# Shaping a nanobody against a Porticoccaceae protein

The target is a cytoplasmic protein from a Porticoccaceae bacterium, or possibly one domain of it.

Target sequence: MIKIPIESLDRSIIFSIIEEFVLREGTDYGAYEVNFQSKIDEIYRKLESDEYSISYDESTESCTIIANVSLDKYCN

Its binding site combines a helical surface around I13, strand residues including Y56, E61 and C63, and loop residues such as I4. The binder is a nanobody, numbered sequentially along its chain.

Starting sequence: DVQLVESGGGVVQPGGSLRLSCVASGYTSSIFPIGWYRQAPGKEREKVAHIYWDGSTRYADSAKGRFTISRDESKNTVYLQMNSLRPEDTAAYYCRAFSLLTNGHYWGQGTLVTVSS

The two are predicted to dock like this:
């Protein structure tokens, strides 16, 4: 896992990554779509507070959003 | 939404050098890792070298010490300097980029490198 520092990304790019992640991971949001924007905002706040990271996984060759406590476990 | 165009391939004698270029266009502000793969006739496509957004690099064992990957951020161009070329380096060389925006990979059309006397 390689952490991508969000300070180098445009805000619009960060929101696009969050939206794609939420849609990919939350297939039931159609039934709870009023919470879609709230989930995006929550993830953005956690990225700002360094609780979450945008990371590239070399083994899957893809990016994801992961909690930093989990990232530390994988980086050891 | 990302296009990659390779150039710099050709025919070279053993021990010679070539510099490959990969020019990225379209949405390029977050394309990484970006690098090179190659495929010799009858063989599987293999990694050669990659560069990450922070400048860190990864090389296949077969390339280490002979090939150097570099990036010109102002031109959205990635280079592969290939030195001490051998006949086994003969392959089609492909540029590959990962787009953070689409979480997807993009390939160029390839450039042919032939090392023969």
């Amino acid at each position: 896992m390689i952490k991508i520092p969000i300070e180098s990304l445009d805000r619009s790019i960060i929101f696009s990554i969050i939206e794609e992640f939420v849609l990919r991971e939350g297939t039931d949001y159609g039934a709870y779509e009023v919470n879609f924007q709230s989930k995006i905002d929550e993830i953005y706040r956690k990225l700002e507070s360094d609780e979450y990271s945008i990371s590239y996984d070399e083994s899957t060759e893809s990016c994801t959003i992961i909690a930093n406590v989990s990232l530390d476990k994988y980086c050891n | 939404d990302v296009q990659l165009v390779e150039s710099g391939g050709g025919v070279v004698q053993p021990g010679g050098s070539l510099r490959l270029s990969c020019v990225a266009s379209g949405y390029t502000s977050s394309i990484f890792p970006i690098g090179w793969y190659r495929q010799a006739p009858g063989k599987e496509r293999e990694k050669v070298a990659h560069i990450y957004w922070d400048g860190s690099t990864r090389y296949a064992d077969s390339a280490k010490g002979r090939f150097t990957i570099s990036r010109d951020e102002s031109k959205n161009t990635v280079y592969l300097q290939m030195n001490s070329l051998r006949p086994e380096d003969t392959a089609a060389y492909y540029c590959r980029a990962f787009s953070l925006l689409t979480n997807g990979h993009y390939w160029g059309q390839g450039t042919l490198v032939t090392v023969s006397s």

All structures and binding outcomes here come from computer prediction, not measurement. Each trial modifies the best design so far, called the parent sequence.

## 1. P33I

The binder's P33, in CDR1, rests against target Y56. Modeled here, P33I appears to enhance binding, and it enters the parent sequence.

I33 still meets Y56, perhaps with a better hydrophobic fit. Elsewhere, binder L101 gains contacts with target I13 and S16, while binder Y52 and L100 stop packing against target E58 and L9, respectively.

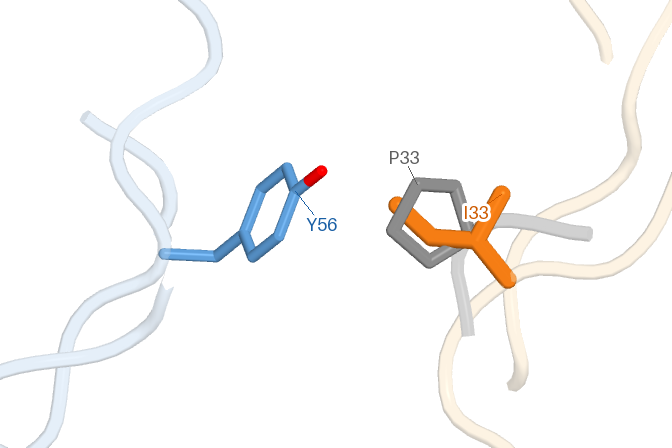
P33I beside target Y56, with the old side chain gray, the new one orange and target residues blue. Each close-up shows one of several predicted models, with close polar atoms joined by dashes; some don't hold up in repeat predictions, and the text doesn't count them.

## 2. L100V+N103D

In CDR3, L100 touches target I4, I17 and C63, while N103 lies against C63 and hydrogen-bonds to its backbone. With L100V+N103D, predicted binding drops sharply.

No reliable bound arrangement emerges. The shorter valine, the new negative charge or both could be responsible.

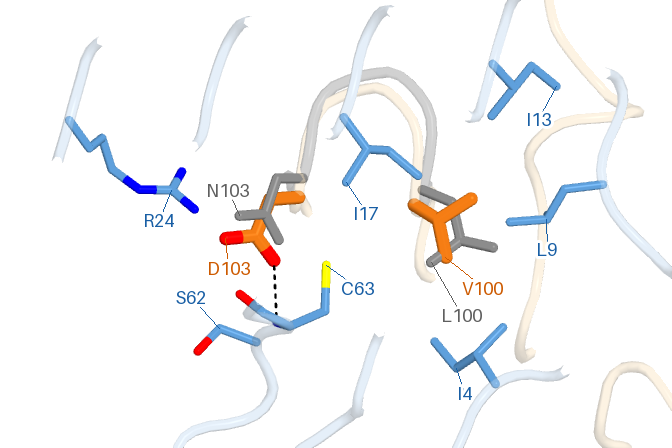
L100V+N103D among target I4, I17, R24 and C63.

## 3. W53I

W53, in CDR2, leans on target P5 and S8. With W53I included, the binder is expected to track the parent sequence closely, and the replacement is not kept.

I53 makes no persistent contact, while binder L100 regains target L9. The tryptophan's contacts seem dispensable.

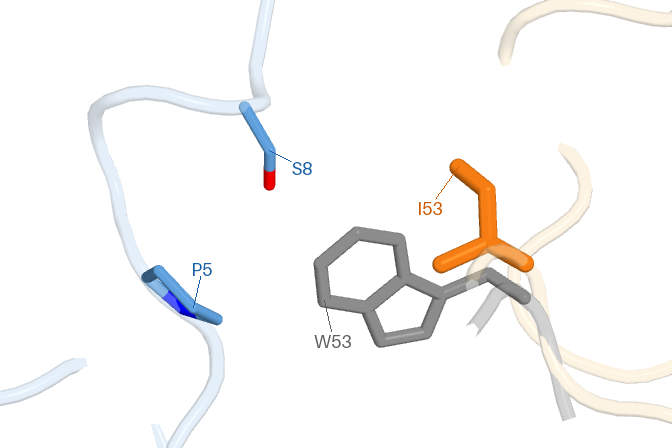
W53I near target P5 and S8.

## 4. F98Q

The CDR3 residue F98 covers target Y56, S62 and C63. Adding F98Q should make binding much weaker, according to the prediction.

The complex cannot be placed with confidence. A flexible, polar glutamine probably cannot replace the broad nonpolar ring over these strand residues.

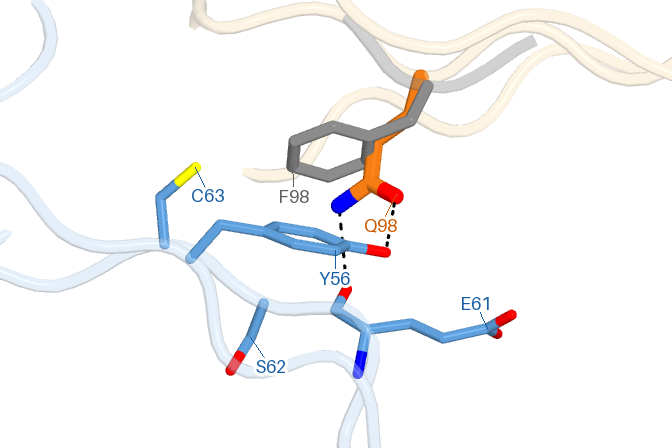
F98Q with target Y56, S62 and C63.

## 5. N103E

Binder N103 touches target C63 and hydrogen-bonds to its backbone. When the N103E variant is examined, the result is a predicted loss relative to the parent sequence.

No dependable pose is found. Glutamate is longer, negatively charged and lacks a side-chain hydrogen-bond donor, any of which might unsettle this position.

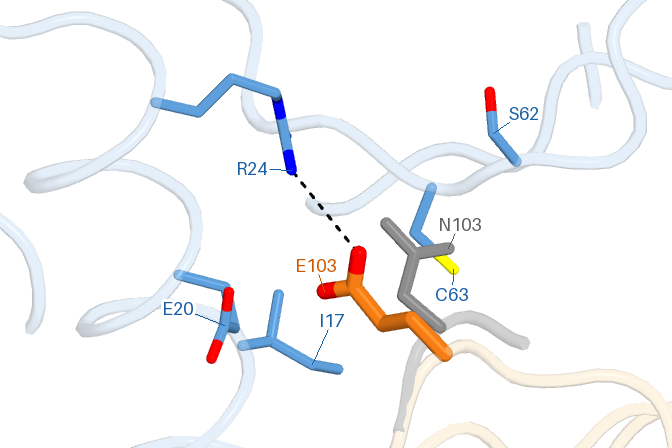
N103E near target E20, R24 and C63.

## 6. H105Y

H105, in CDR3, sits against target E61 and hydrogen-bonds to its backbone. So, H105Y versus the parent sequence: the variant is predicted to bind more weakly.

Y105 has no lasting contact with the target. The longer tyrosine probably cannot reproduce histidine's hydrogen-bond geometry.

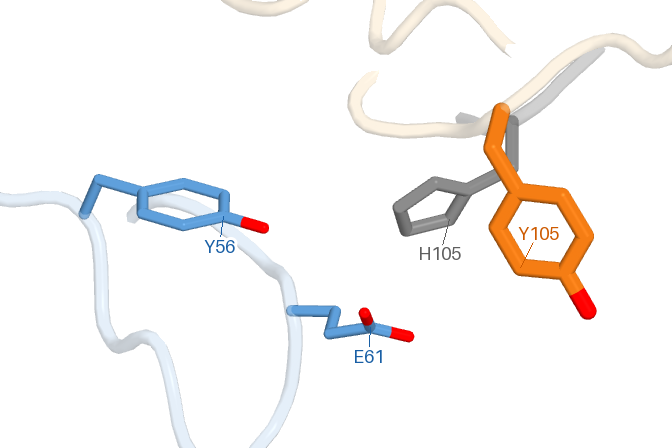
H105Y beside target Y56 and E61.

## 7. L101F

In CDR3, L101 touches target I13, and its backbone hydrogen-bonds to target S16. L101F appears to strengthen modeled binding and is carried forward.

F101 keeps the hydrogen bond and spreads across S12, I13 and S16, while binder Y27 also settles against I13. The wider ring likely buries more of the helix surface.

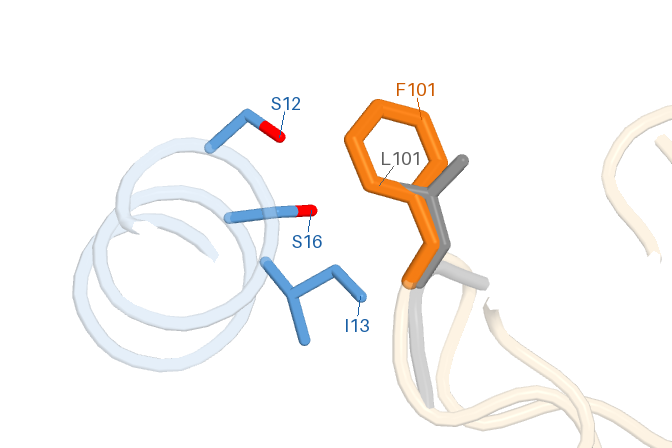
L101F against target S12, I13 and S16.

## 8. S29V

S29, in CDR1, only grazes target I13. With S29V, predicted binding stays put, and so does the parent sequence.

V29 brushes target D10 and I13, and binder L100 picks up target I17. Position 29 seems too peripheral for a small hydrophobic side chain to matter.

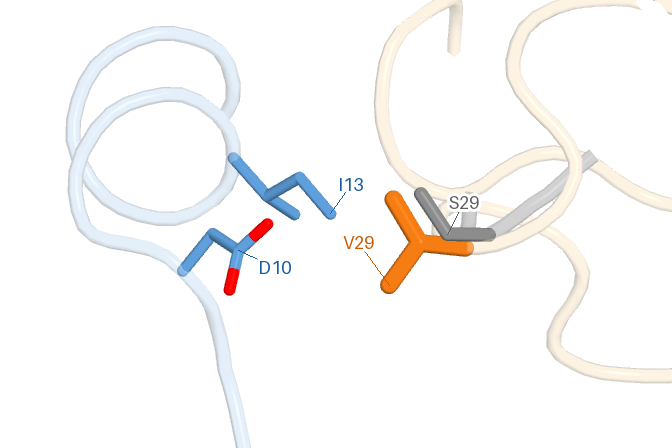
S29V near target D10 and I13.

## 9. F32V

The CDR1 ring of F32 contacts target I4 and Y56. With F32V in place, the binder is predicted to fall far short of the parent sequence.

No convincing complex forms in the model. Valine is hydrophobic but probably too short to bridge those two residues.

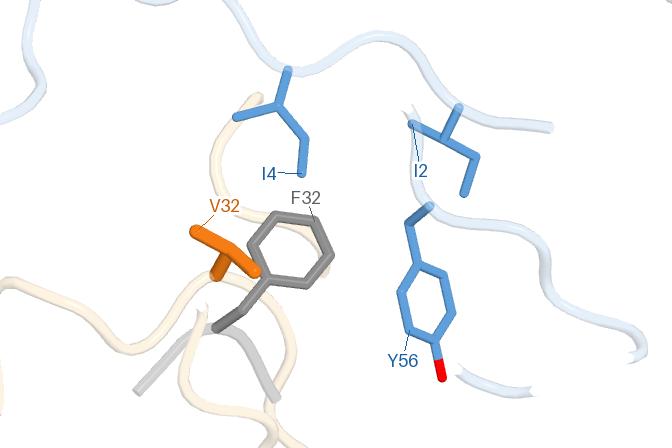
F32V with target I2, I4 and Y56.

## 10. R96K+L100F

In CDR3, R96 forms a salt bridge with target E61, and L100 touches target I4 and C63. Adding R96K+L100F is expected to weaken binding greatly.

The binder's placement becomes uncertain. Lysine keeps the charge but changes the salt-bridge geometry, and phenylalanine may crowd leucine's space. The pair cannot separate these explanations.

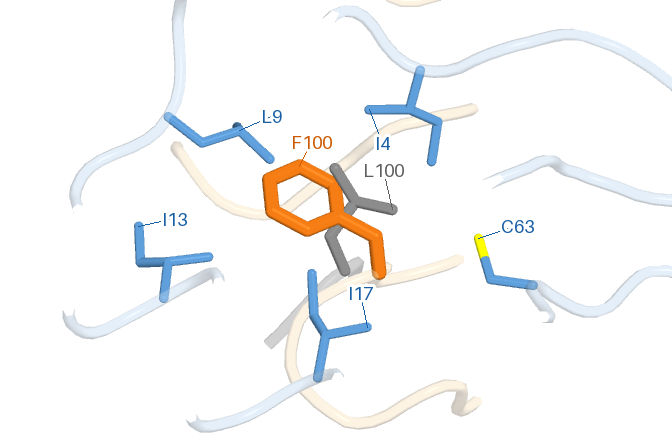
L100F among target I4, L9, I13, I17 and C63.

## 11. S30N+I33F

In CDR1, S30 skims target I13 and I33 contacts target Y56. For S30N+I33F, the computed result is a large loss in binding.

N30 now packs against I13, F33 retains Y56, and binder F32 reaches target I2. However, binder Y27 loses I13, and framework residues Y37 and K47 lose their hydrogen bond and salt bridge to target E61. Either larger side chain may shift the binder out of register.

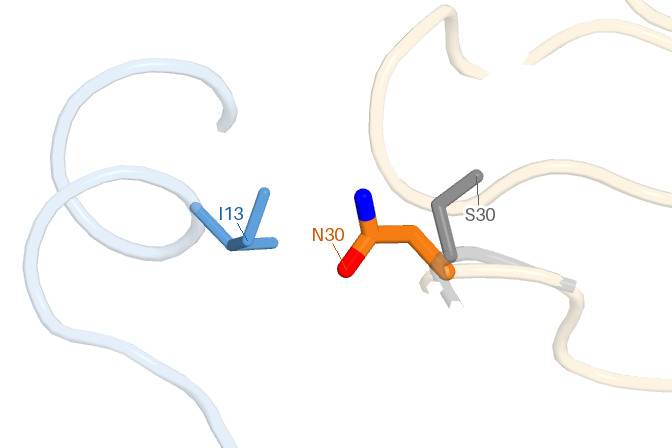
S30N beside target I13.

## 12. F32Y+W53M

Binder F32 spans target I4 and Y56, while W53 has no stable contact in the current parent sequence. So, how does F32Y+W53M compare? It is predicted to bind more tightly, and both replacements are kept.

Y32 preserves the ring's contacts, M53 reaches target L9, and binder L100 gains target L9, I13 and I17. The hydrophobic center seems to close more snugly, though neither replacement can be credited alone.

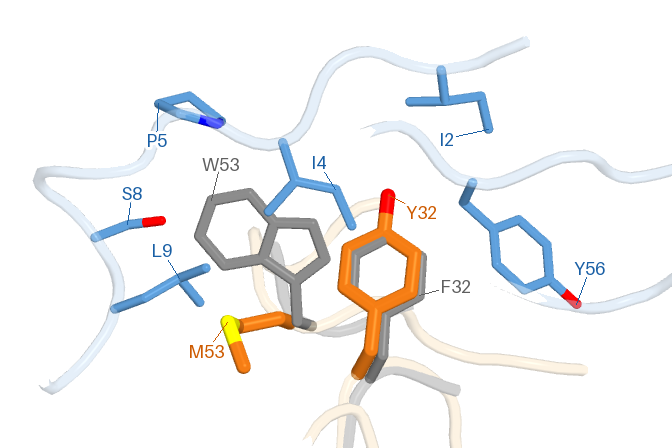
F32Y+W53M with target I4, L9 and Y56.

## 13. S29P+Y32D

Binder S29 lightly touches target D10 and I13, while Y32 rests on target I4 and Y56. In the model, S29P+Y32D appears to impair binding severely.

No trustworthy pose remains. Aspartate puts a charge beside nonpolar surface and removes the ring, which echoes F32V, but proline may also distort CDR1.

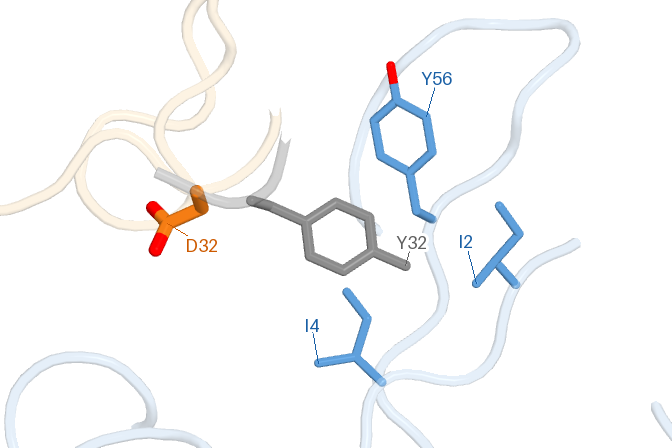
Y32D near target I2, I4 and Y56.

## 14. L100I

Binder L100 now nestles among target I4, L9, I13, I17 and C63. With L100I, predicted binding goes down steeply.

I100 touches the same residues, and the only contact lost is between binder S30 and target I13, so contacts hardly explain the size of the drop. Isoleucine branches closer to the backbone, which might strain the loop or fit the pocket poorly.

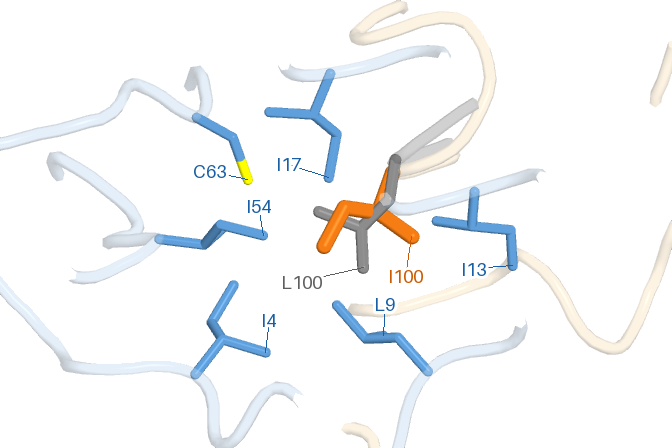
L100I among target I4, L9, I13, I17 and C63.

## 15. N103D

Binder N103 now hydrogen-bonds to target E20 as well as the C63 backbone. Carrying N103D, the binder is expected to underperform the parent sequence by a wide margin.

D103 keeps the backbone bond and forms a salt bridge with target R24, but the E20 bond disappears and binder F98 loses C63. Together with N103E, this suggests that negative charge is unwelcome near E20, even with R24 available.

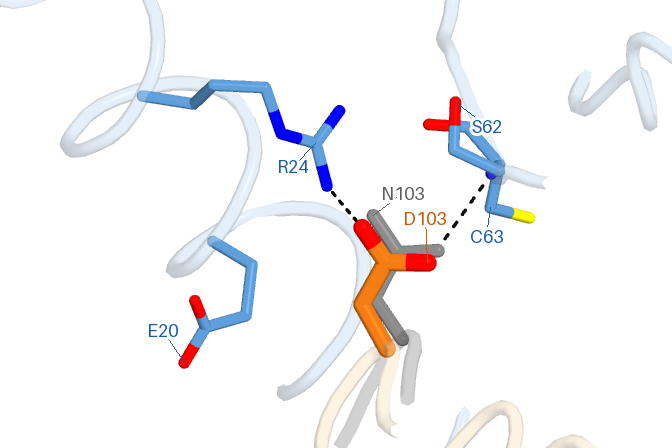
N103D with target E20, R24 and C63.

## 16. I33A+Y52A

Binder I33 contacts target Y56, and Y52, in CDR2, contacts target I2. Adding I33A+Y52A should leave predicted binding far weaker.

A33 scarcely reaches Y56 and A52 has no consistent contact. Binder S30 also loses target I13, and L100 loses target L9. Trimming both side chains probably removes supporting packing, though their separate shares are unknown.

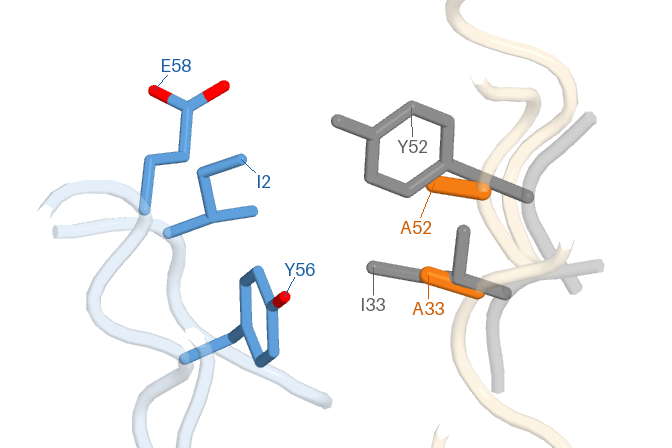
I33A+Y52A near target I2, Y56 and E58.

## What this target wants

The best design comes from trial 12 and carries F32Y+P33I+W53M+L101F. It is predicted to bind far better than the starting design, with a confidently modeled interface.

Final sequence: DVQLVESGGGVVQPGGSLRLSCVASGYTSSIYIIGWYRQAPGKEREKVAHIYMDGSTRYADSAKGRFTISRDESKNTVYLQMNSLRPEDTAAYYCRAFSLFTNGHYWGQGTLVTVSS

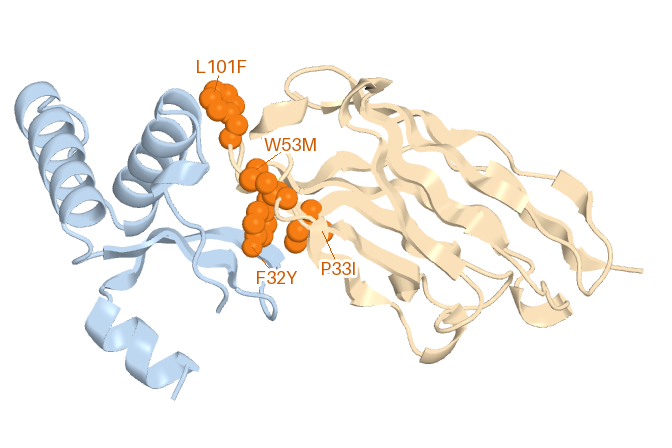
The final complex, with the target pale blue, the binder pale orange and side chains that differ from the start as orange spheres.

The predictions favor a closely fitted hydrophobic center. On the binder, that means leucine at 100 among target I4, L9, I13, I17 and C63, phenylalanine at 98 over the strand residues, and phenylalanine at 101 on the helix. An aromatic ring at 32 and isoleucine at 33 suit target Y56. Binder Y52 and M53 add packing on target I2 and L9, although neither was shown to matter on its own.

Around that center, the favored design surrounds target E61 with binder Y37, K47, R96 and H105, and keeps a neutral asparagine at 103 to hydrogen-bond with target E20 and C63.

The predictions argue against acidic residues at binder position 103, tyrosine at 105, valine at 32, glutamine at 98 and even isoleucine at 100. Positions 29 and 53 look more forgiving, having tolerated valine and isoleucine, respectively.